The target is dihydroneopterin aldolase.

Target sequence: MPTDAQNACFEAGIKFGSLYHQFAGTPVSPESADSLARAIEESIANQPYCEAVRVTIRRDELEAALEDATADYTELTGRFLDVEMDIEYEGTAVQTKMEMEDGYPLMKLVSVEE

Starting antibody Fv (numbered sequentially along each chain, its residues marked VH or VL): VH: QVQLQESGPGLVAPSQSLSITCTVSGFSLTGHHVNWVRQPPGKGLEWLGMIKSDGRTYYNSALKSRLSISKDNSKSQVFLKMNSLHTDDTARYYCARSVQRLFDYWGQGTTVTVSS VL: DIVLTQSPASLSASVGETVTITCRASGNINGRLAWYQQKQGKSPQLLVYYADRLADGVPSRFSGSGSGTQYSLKINSLQPDDFGSYYCQHSLRLYTFGGGTKLEIK

Structure prediction before any mutation:
């Protein structure tokens, strides 16, 4: 039988996959970043085992991406996202984050509390 | 509009049991979690426990052996029971809704005095 | 079990002053810290969450900061309505409140 910690970590992976696949590619500008971040949080936080979600869309990275662009918006990618997520499964709590490492949006376990 | 309201016995003798009812309106107990918090006179807040939307319960480890939380979803009521009361259990008892681990709506609280 | 130690336990200040209240955790809580305000005779109200985000309707003269084990609530330019008690709370796994800070008018 999988442990509660193994199941909690699996749920964390599912929730990150859901967040990224549902919102990557969404148009975003520096002006719309905060409202989009709130929408992502609300969408993901209602799912089972998801206790809390904090999303920050990096305005400085958006502004840098737009310096030479012909549009005033770009597509949301992991480059622009900081995500922290708290998962709870049967009393086991898992804290997670997503951050860019070597050009890849790496999803990490921060702690597992049994 | 979201509201929570506590109803309790007021005065209870030591060694007896405490029962408090939290009646909620403006949201469903199948979609939200409810917490119990108490505050002794002139003192700080102490989290007692919660019942999640799916019915799972969690308790403050120091009080776990004396606490029981249950609910009736159809009546929009959450129940706190505490056994083996001491005078130290004299406090104002609140129920509070939590969303994303934050207590966004609180009842006004009900005072329980444990005295012979 | 991670405990929260608030300081000071009480504080007297005048309207217009700036005050800072601190909350120290006995272990890393990864920014999962909220601040609640409780006015005399009232229920607590959420003020700050995730260490530095203001709840809806909270004036910008309130600010939260910190990480790891050290957290602060700063109130700029105190107003008469700001006097009362302040509690920090972590939500790492379950919930724990700090001991509170009572802010009184001088």

All structures and binding outcomes described here are computed predictions rather than experimental measurements.

Round 1 combines VH R56E and VL L92Y. VH Arg56 forms a salt bridge with target Glu88, and VL Leu92 packs against target Gln95. As a result of these substitutions, predicted affinity falls sharply below that of the starting design, which remains the current lead. The variant cannot be placed reliably on the target. A glutamate facing Glu88 may turn attraction into repulsion, although the bulkier tyrosine could also contribute.

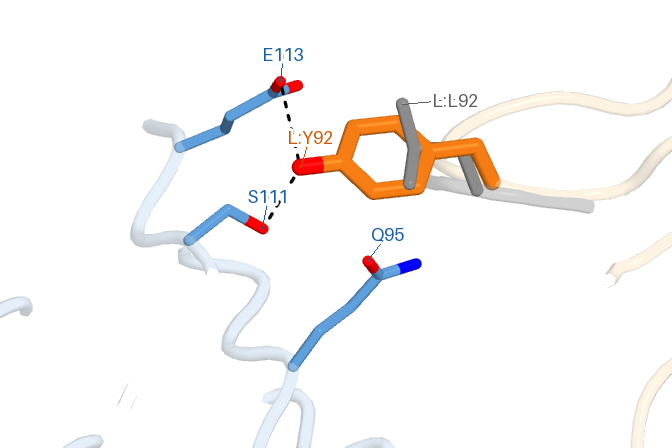
VL L92Y near target Gln95, Ser111 and Glu113, with the old side chain gray, the new one orange and target residues blue. Each close-up shows one of several predicted models, with close polar atoms joined by dashes; some don't hold up in repeat predictions, and the text doesn't count them.

Round 2 tests VL R32L and VL Y50F. VL Arg32 pairs with target Glu84 and Asp86 and rests on Gln95, while VL Tyr50 lies against target Arg54. Compared with the current lead, predicted binding is weaker. VL Phe50 packs on target Val53 and Arg54, but VL Leu32 only grazes Asp86 and Gln95. Losing two salt bridges is the likelier cause.

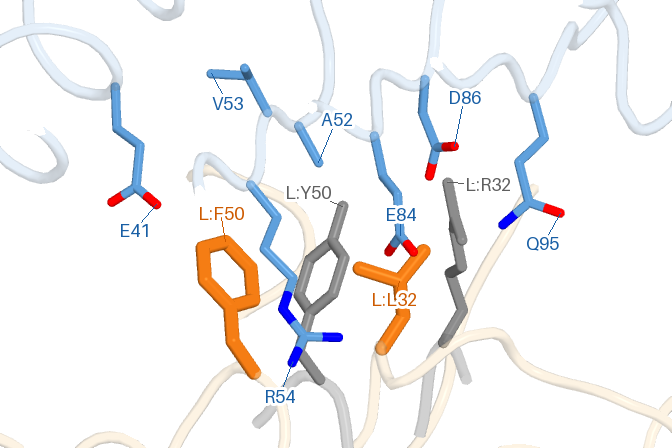
VL Y50F and R32L with target Val53, Arg54, Glu84 and Asp86.

Round 3 makes VL R32T, L92N and R93Y. These replace the partner of target Glu84 and Asp86, the leucine on Gln95, and an arginine that touches Ala93 and hydrogen-bonds to the Gly91 backbone. When they are introduced, the modelled complex is much weaker. No dependable binding geometry emerges, perhaps because two positive charges are withdrawn from an acidic surface.

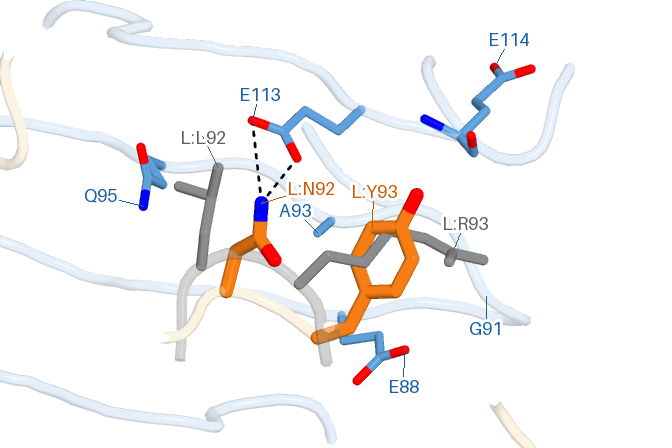
VL R93Y and L92N near target Gly91, Ala93 and Gln95.

Round 4 pairs VH R101K with VL N30E. VH Arg101, in CDR-H3, packs on target Glu51, and VL Asn30 hydrogen-bonds to target Gln95. The variant is predicted to engage the target more strongly than the current lead, and replaces it. VH Lys101 packs on target Ala52 and forms a salt bridge with Asp86, whereas VL Glu30 makes only marginal contact with Glu84. Elsewhere, VH His33 gains a hydrogen bond to target Glu51, and VH Arg56 shifts from Glu88 to Glu90. The lysine's ion pair plausibly explains the gain, though it is not tested alone.

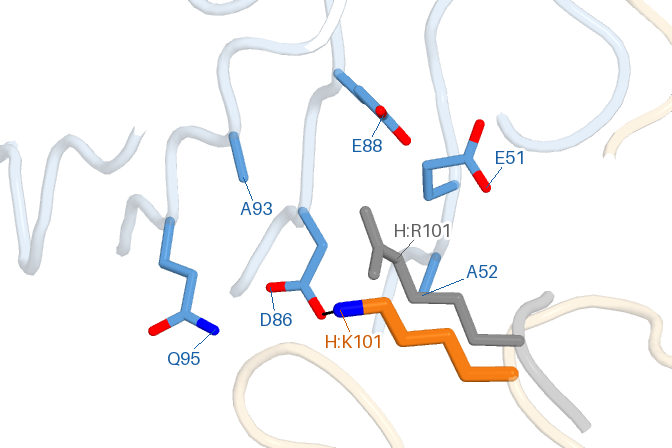
VH R101K with target Glu51, Ala52 and Asp86.

Round 5 introduces VH R56Y, VH K101S and VL Y49H. VH Arg56 and Lys101 form salt bridges with target Glu90 and Asp86, respectively, and the framework residue VL Tyr49 brushes target Arg38. The computed verdict is that binding worsens greatly. VH Tyr56 still lies on target Glu90 and Gly91, but VH Ser101 scarcely reaches the target and VL His49 has no stable contact. Both ion pairs disappear, and packing apparently cannot replace them.

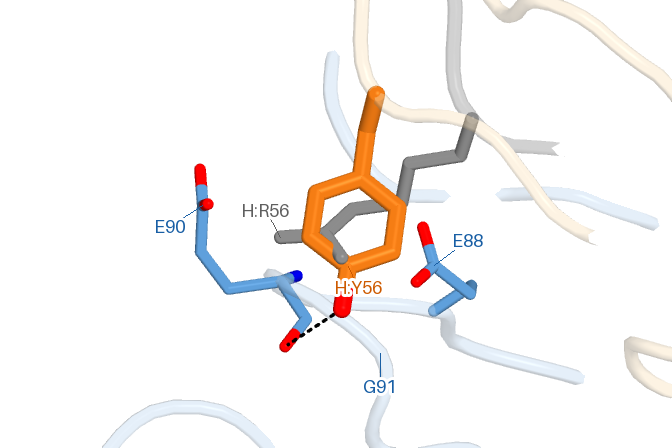
VH R56Y with target Glu88, Glu90 and Gly91.

Round 6 combines VH Y58F, VL Y50F and VL R53K. The two tyrosines hydrogen-bond to target Glu88 and the Val53 backbone, respectively. VL Arg53 pairs with target Glu41 and hydrogen-bonds to Thr56 and the Val55 backbone. With these substitutions, predicted affinity decreases steeply. The variant's placement is uncertain, but removing two hydroxyls and a guanidinium group probably sacrifices several hydrogen bonds, however conservative each exchange looks.

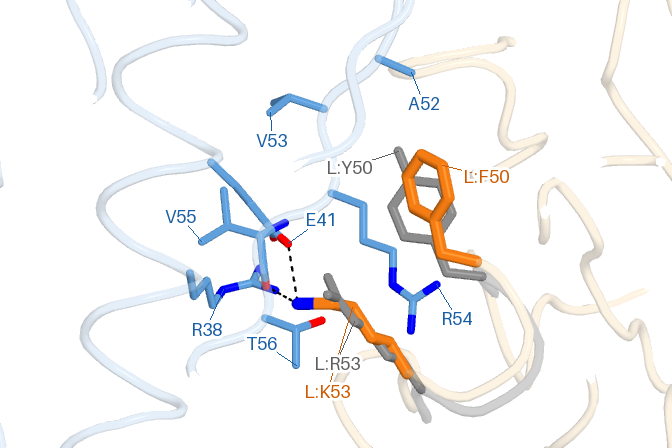
VL R53K and Y50F near target Glu41, Val53, Arg54 and Val55.

Round 7 makes the single substitution VL Y50W in CDR-L2, where the tyrosine packs on target Val53 and Arg54 and hydrogen-bonds to the Val53 backbone. Against the current lead, modelled binding is much stronger, and the variant becomes the new lead. VL Trp50 keeps those contacts, extends onto target Ala52 and adds a hydrogen bond from its own backbone to Arg54. The indole probably suits this strand because it covers more surface while still offering a hydrogen-bond donor.

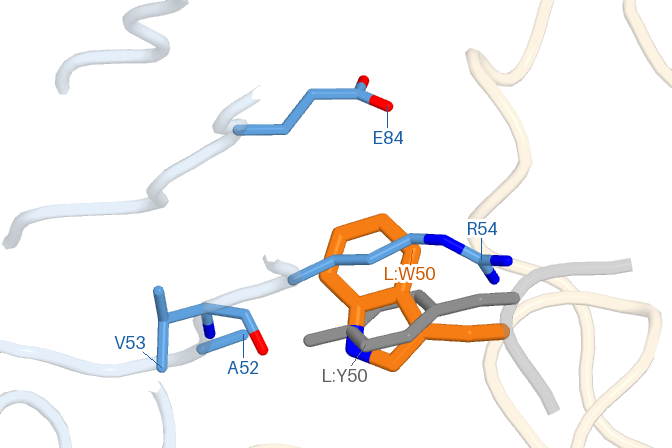
VL Y50W with target Ala52, Val53, Arg54 and Glu84.

Round 8 tests VH K52Y and VL E30K. VH Lys52 bridges target Glu51 and Glu88, while VL Glu30 sits near the like-charged target Glu84. When both changes are introduced, the predicted complex is weaker. VH Tyr52 hydrogen-bonds to Glu51 alone, and VL Lys30 packs on target Val110 without pairing with Glu84. VH Arg56 also swaps Glu90 for Glu88. A neutral ring likely serves two carboxylates less well than a lysine does.

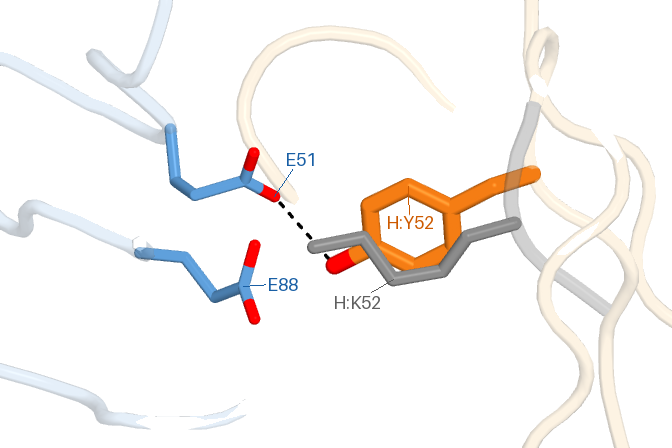
VH K52Y with target Glu51 and Glu88.

Round 9 brings VH L102I, VL L92G and VL R93K. VH Leu102 has no persistent target contact, VL Leu92 lightly touches target Gln95, and VL Arg93 packs on target Ala93. This variant is expected to bind more strongly than the current lead, and is carried forward. VL Lys93 retains Ala93, packs on Glu113 and hydrogen-bonds to the backbones of Gly91 and Glu114. Neither VH Ile102 nor VL Gly92 contacts the target steadily. The lysine's contacts may account for the gain, but indirect effects of the other two cannot be excluded.

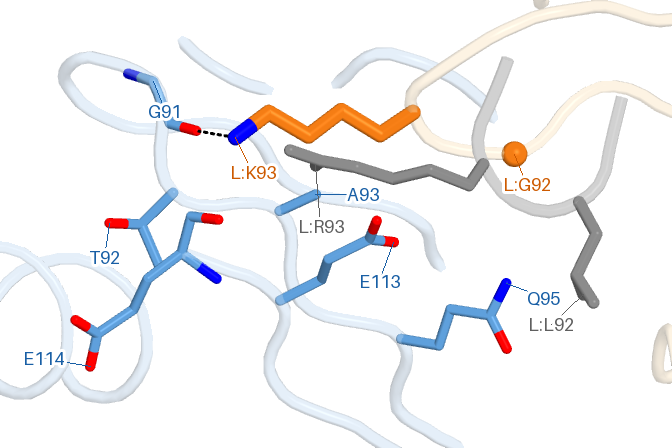
VL R93K and L92G with target Gly91, Ala93, Glu113 and Glu114.

Round 10 restores three starting residues through VL E30N, W50Y and K93R. In the lead, these positions touch target Val110, the Ala52–Arg54 stretch plus Glu84, and the region around Ala93, respectively. The predicted verdict is that binding worsens. VL Asn30 regains its hydrogen bond to target Gln95 and VL Arg93 makes several backbone hydrogen bonds, but VL Tyr50 reaches neither Ala52 nor Glu84. Given round 7, the smaller ring probably explains at least part of the loss.

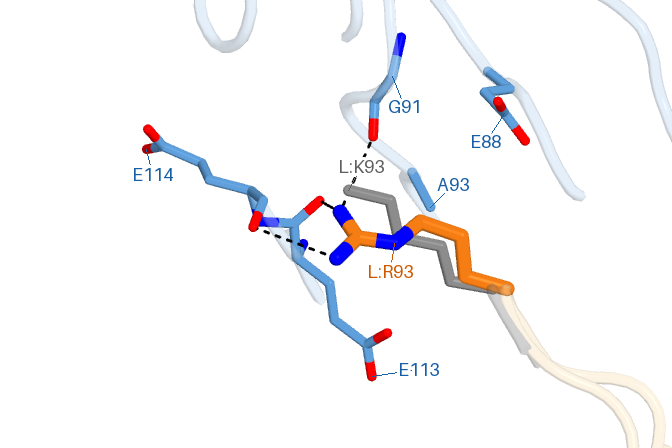
VL K93R with target Gly91, Ala93, Glu113 and Glu114.

Round 11 pairs VH Y58K with VL R53W. VH Tyr58 packs on and hydrogen-bonds to target Glu88. VL Arg53 binds target Glu41 and the Val55 backbone, despite lying close to Arg38 and Arg54. After these substitutions, computed affinity decreases greatly. VH Lys58 forms a salt bridge with Glu88, but neighbouring packing by VH Lys52 and Arg56 is lost. VL Trp53 lies on target Arg38, Glu41 and Arg54 without the arginine's polar bonds, which may matter more than the repulsion it relieves.

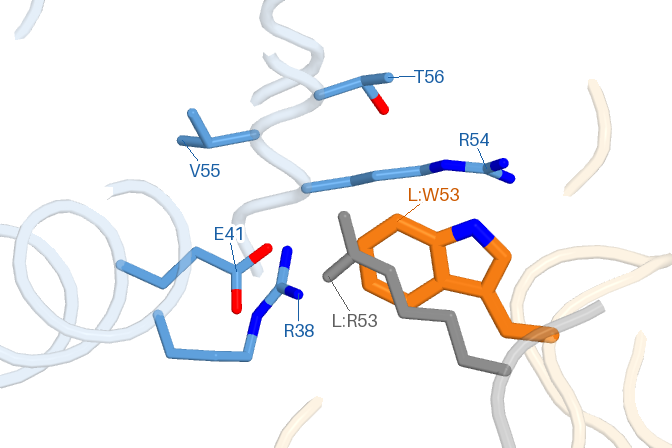
VL R53W with target Arg38, Glu41, Arg54 and Val55.

Round 12 introduces VH R56N, VL E30D and VL R32Q. The two arginines pair with target Glu90 and with Glu84 and Asp86, respectively, while VL Glu30 rests on target Val110. Relative to the current lead, predicted binding is far weaker. VH Asn56 loses stable contact, VL Asp30 only skims the surface, and VL Gln32 manages a hydrogen bond to Asp86. The salt bridge from VL Asp52 to target Arg54 also goes. Shorter, neutral amides seem poor replacements for these arginines.

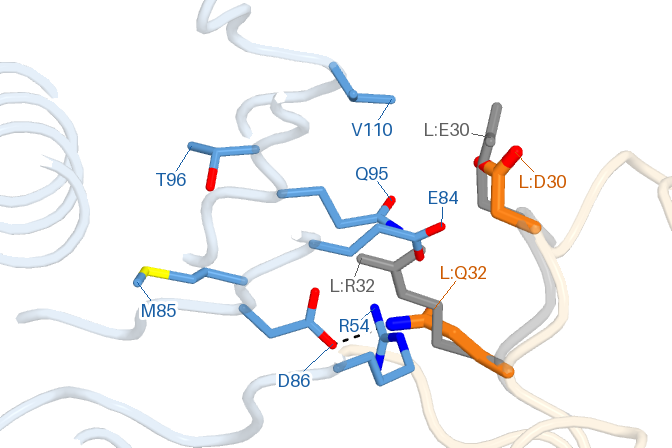
VL R32Q and E30D with target Glu84, Asp86, Gln95 and Val110.

Round 13 tests VL W50K and R53Q, replacing the indole over target Ala52–Arg54 and the arginine paired with target Glu41. When they are introduced, the modelled complex is much weaker. VL Lys50 takes over the Glu41 salt bridge but packs only on Arg54, and VL Gln53 merely rests on Arg38. VL Arg32 also loses target Glu84, while VL Glu30 gains Lys97. Relocating the charge apparently cannot compensate for the lost aromatic surface and the bond to Val55.

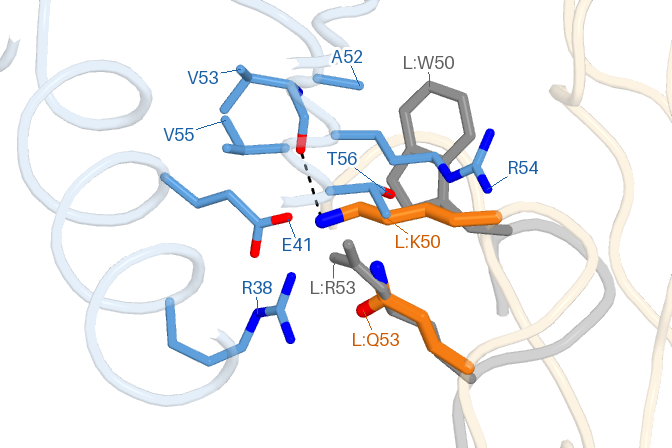
VL W50K and R53Q with target Arg38, Glu41, Val53 and Arg54.

Round 14 combines VH Y58K and VL R32T, changing the tyrosine on target Glu88 and the arginine spanning target Glu84 and Asp86. The variant is predicted to engage the target far less strongly than the current lead. VH Lys58 again pairs with Glu88, with the same neighbouring losses as in round 11, and VL Thr32 makes no lasting contact. Threonine is probably too short to reach the carboxylates, though either substitution may be costly.

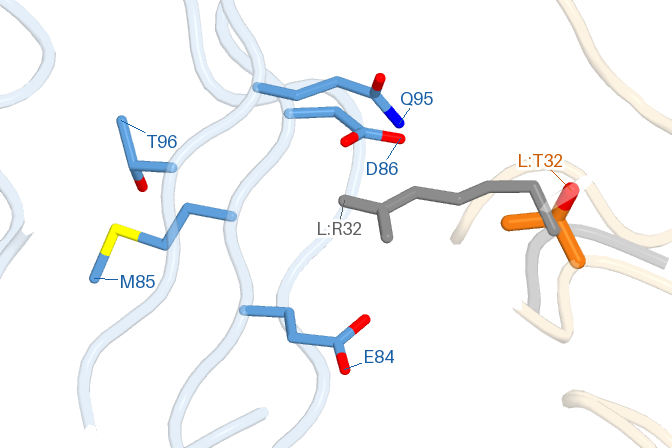
VL R32T near target Glu84, Asp86 and Gln95.

Round 15 makes VH R56H, VL E30I and VL K93H. The outgoing residues contact target Glu90 and Gly91, Val110, and the region around Ala93, respectively. The computed verdict is that binding worsens. VL Ile30 packs on target Gln95 and Val110, but VH His56 keeps only packing on Glu90, and VL His93 only packing on Ala93. Histidine, shorter and mostly neutral, likely cannot sustain the lost salt bridge and backbone hydrogen bonds.

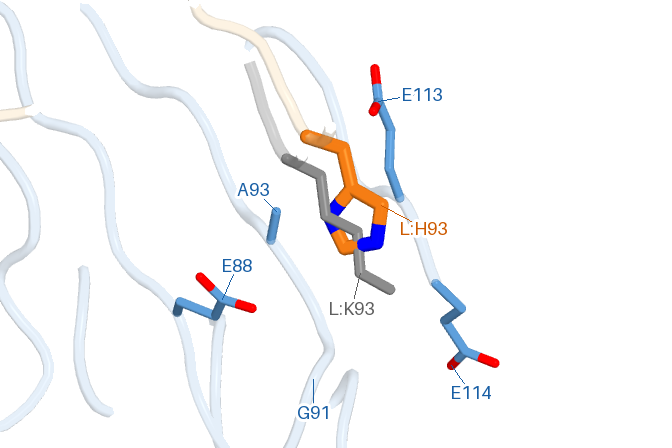
VL K93H with target Gly91, Ala93, Glu113 and Glu114.

Round 16 tests VH Q100M, VL E30F and VL D52Q. VH Gln100 packs on target Ala52 and hydrogen-bonds to the Val53 backbone, VL Glu30 touches target Val110, and VL Asp52 pairs with target Arg54. As a result of the substitutions, predicted affinity decreases. VH Met100 packs on Ala52 and Val53 without the hydrogen bond, VL Phe30 stays on Val110, and VL Gln52 disengages. The two lost polar interactions are the probable cause.

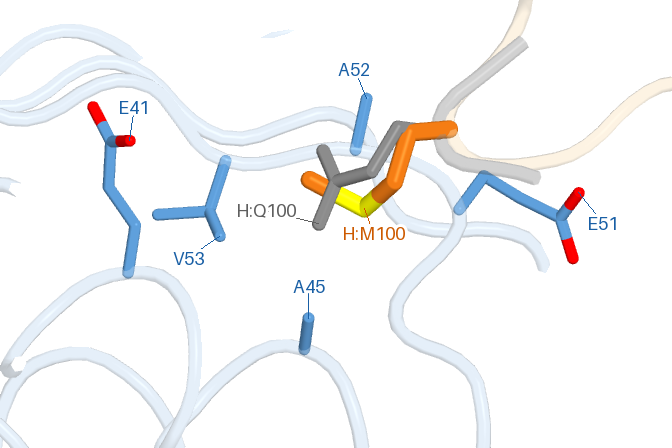
VH Q100M with target Ala45, Ala52 and Val53.

The best design overall is the round 9 lead, which carries VH R101K and L102I together with VL N30E, Y50W, L92G and R93K. Its interface is confidently modelled, and it is predicted to bind much more strongly than the starting design.

Final sequence: VH: QVQLQESGPGLVAPSQSLSITCTVSGFSLTGHHVNWVRQPPGKGLEWLGMIKSDGRTYYNSALKSRLSISKDNSKSQVFLKMNSLHTDDTARYYCARSVQKIFDYWGQGTTVTVSS VL: DIVLTQSPASLSASVGETVTITCRASGNIEGRLAWYQQKQGKSPQLLVYWADRLADGVPSRFSGSGSGTQYSLKINSLQPDDFGSYYCQHSGKLYTFGGGTKLEIK

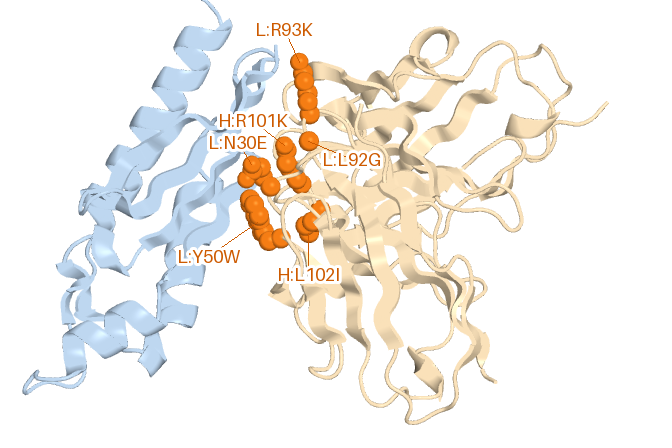
The final complex, with the target pale blue, the binder pale orange and side chains that differ from the start shown as orange spheres.

The predictions favor long, positively charged side chains facing this target's acidic residues: VH Lys52 between Glu51 and Glu88, VH Arg56 at Glu90, VH Lys101 at Asp86, VL Arg32 across Glu84 and Asp86, and VL Arg53 at Glu41. The target's Ala52–Arg54 strand is best served by a large aromatic, VL Trp50, the only substitution whose benefit is isolated. Around these, the models favor VL Asp52 opposite target Arg54, VH Tyr58 on Glu88, and backbone hydrogen bonds from VH Gln100 to Val53 and from VL Lys93 to Gly91 and Glu114. Preferences at VL positions 30 and 92 and VH position 102 remain unresolved.

Although the evidence comes mostly from combined substitutions, the predictions argue against neutralizing or reversing the basic residues, shrinking the tryptophan, or trading polar bonds for packing alone. A new salt bridge is not sufficient either, as the variants with lysine at VH position 58 or VL position 50 gain one and are still predicted to bind far more weakly.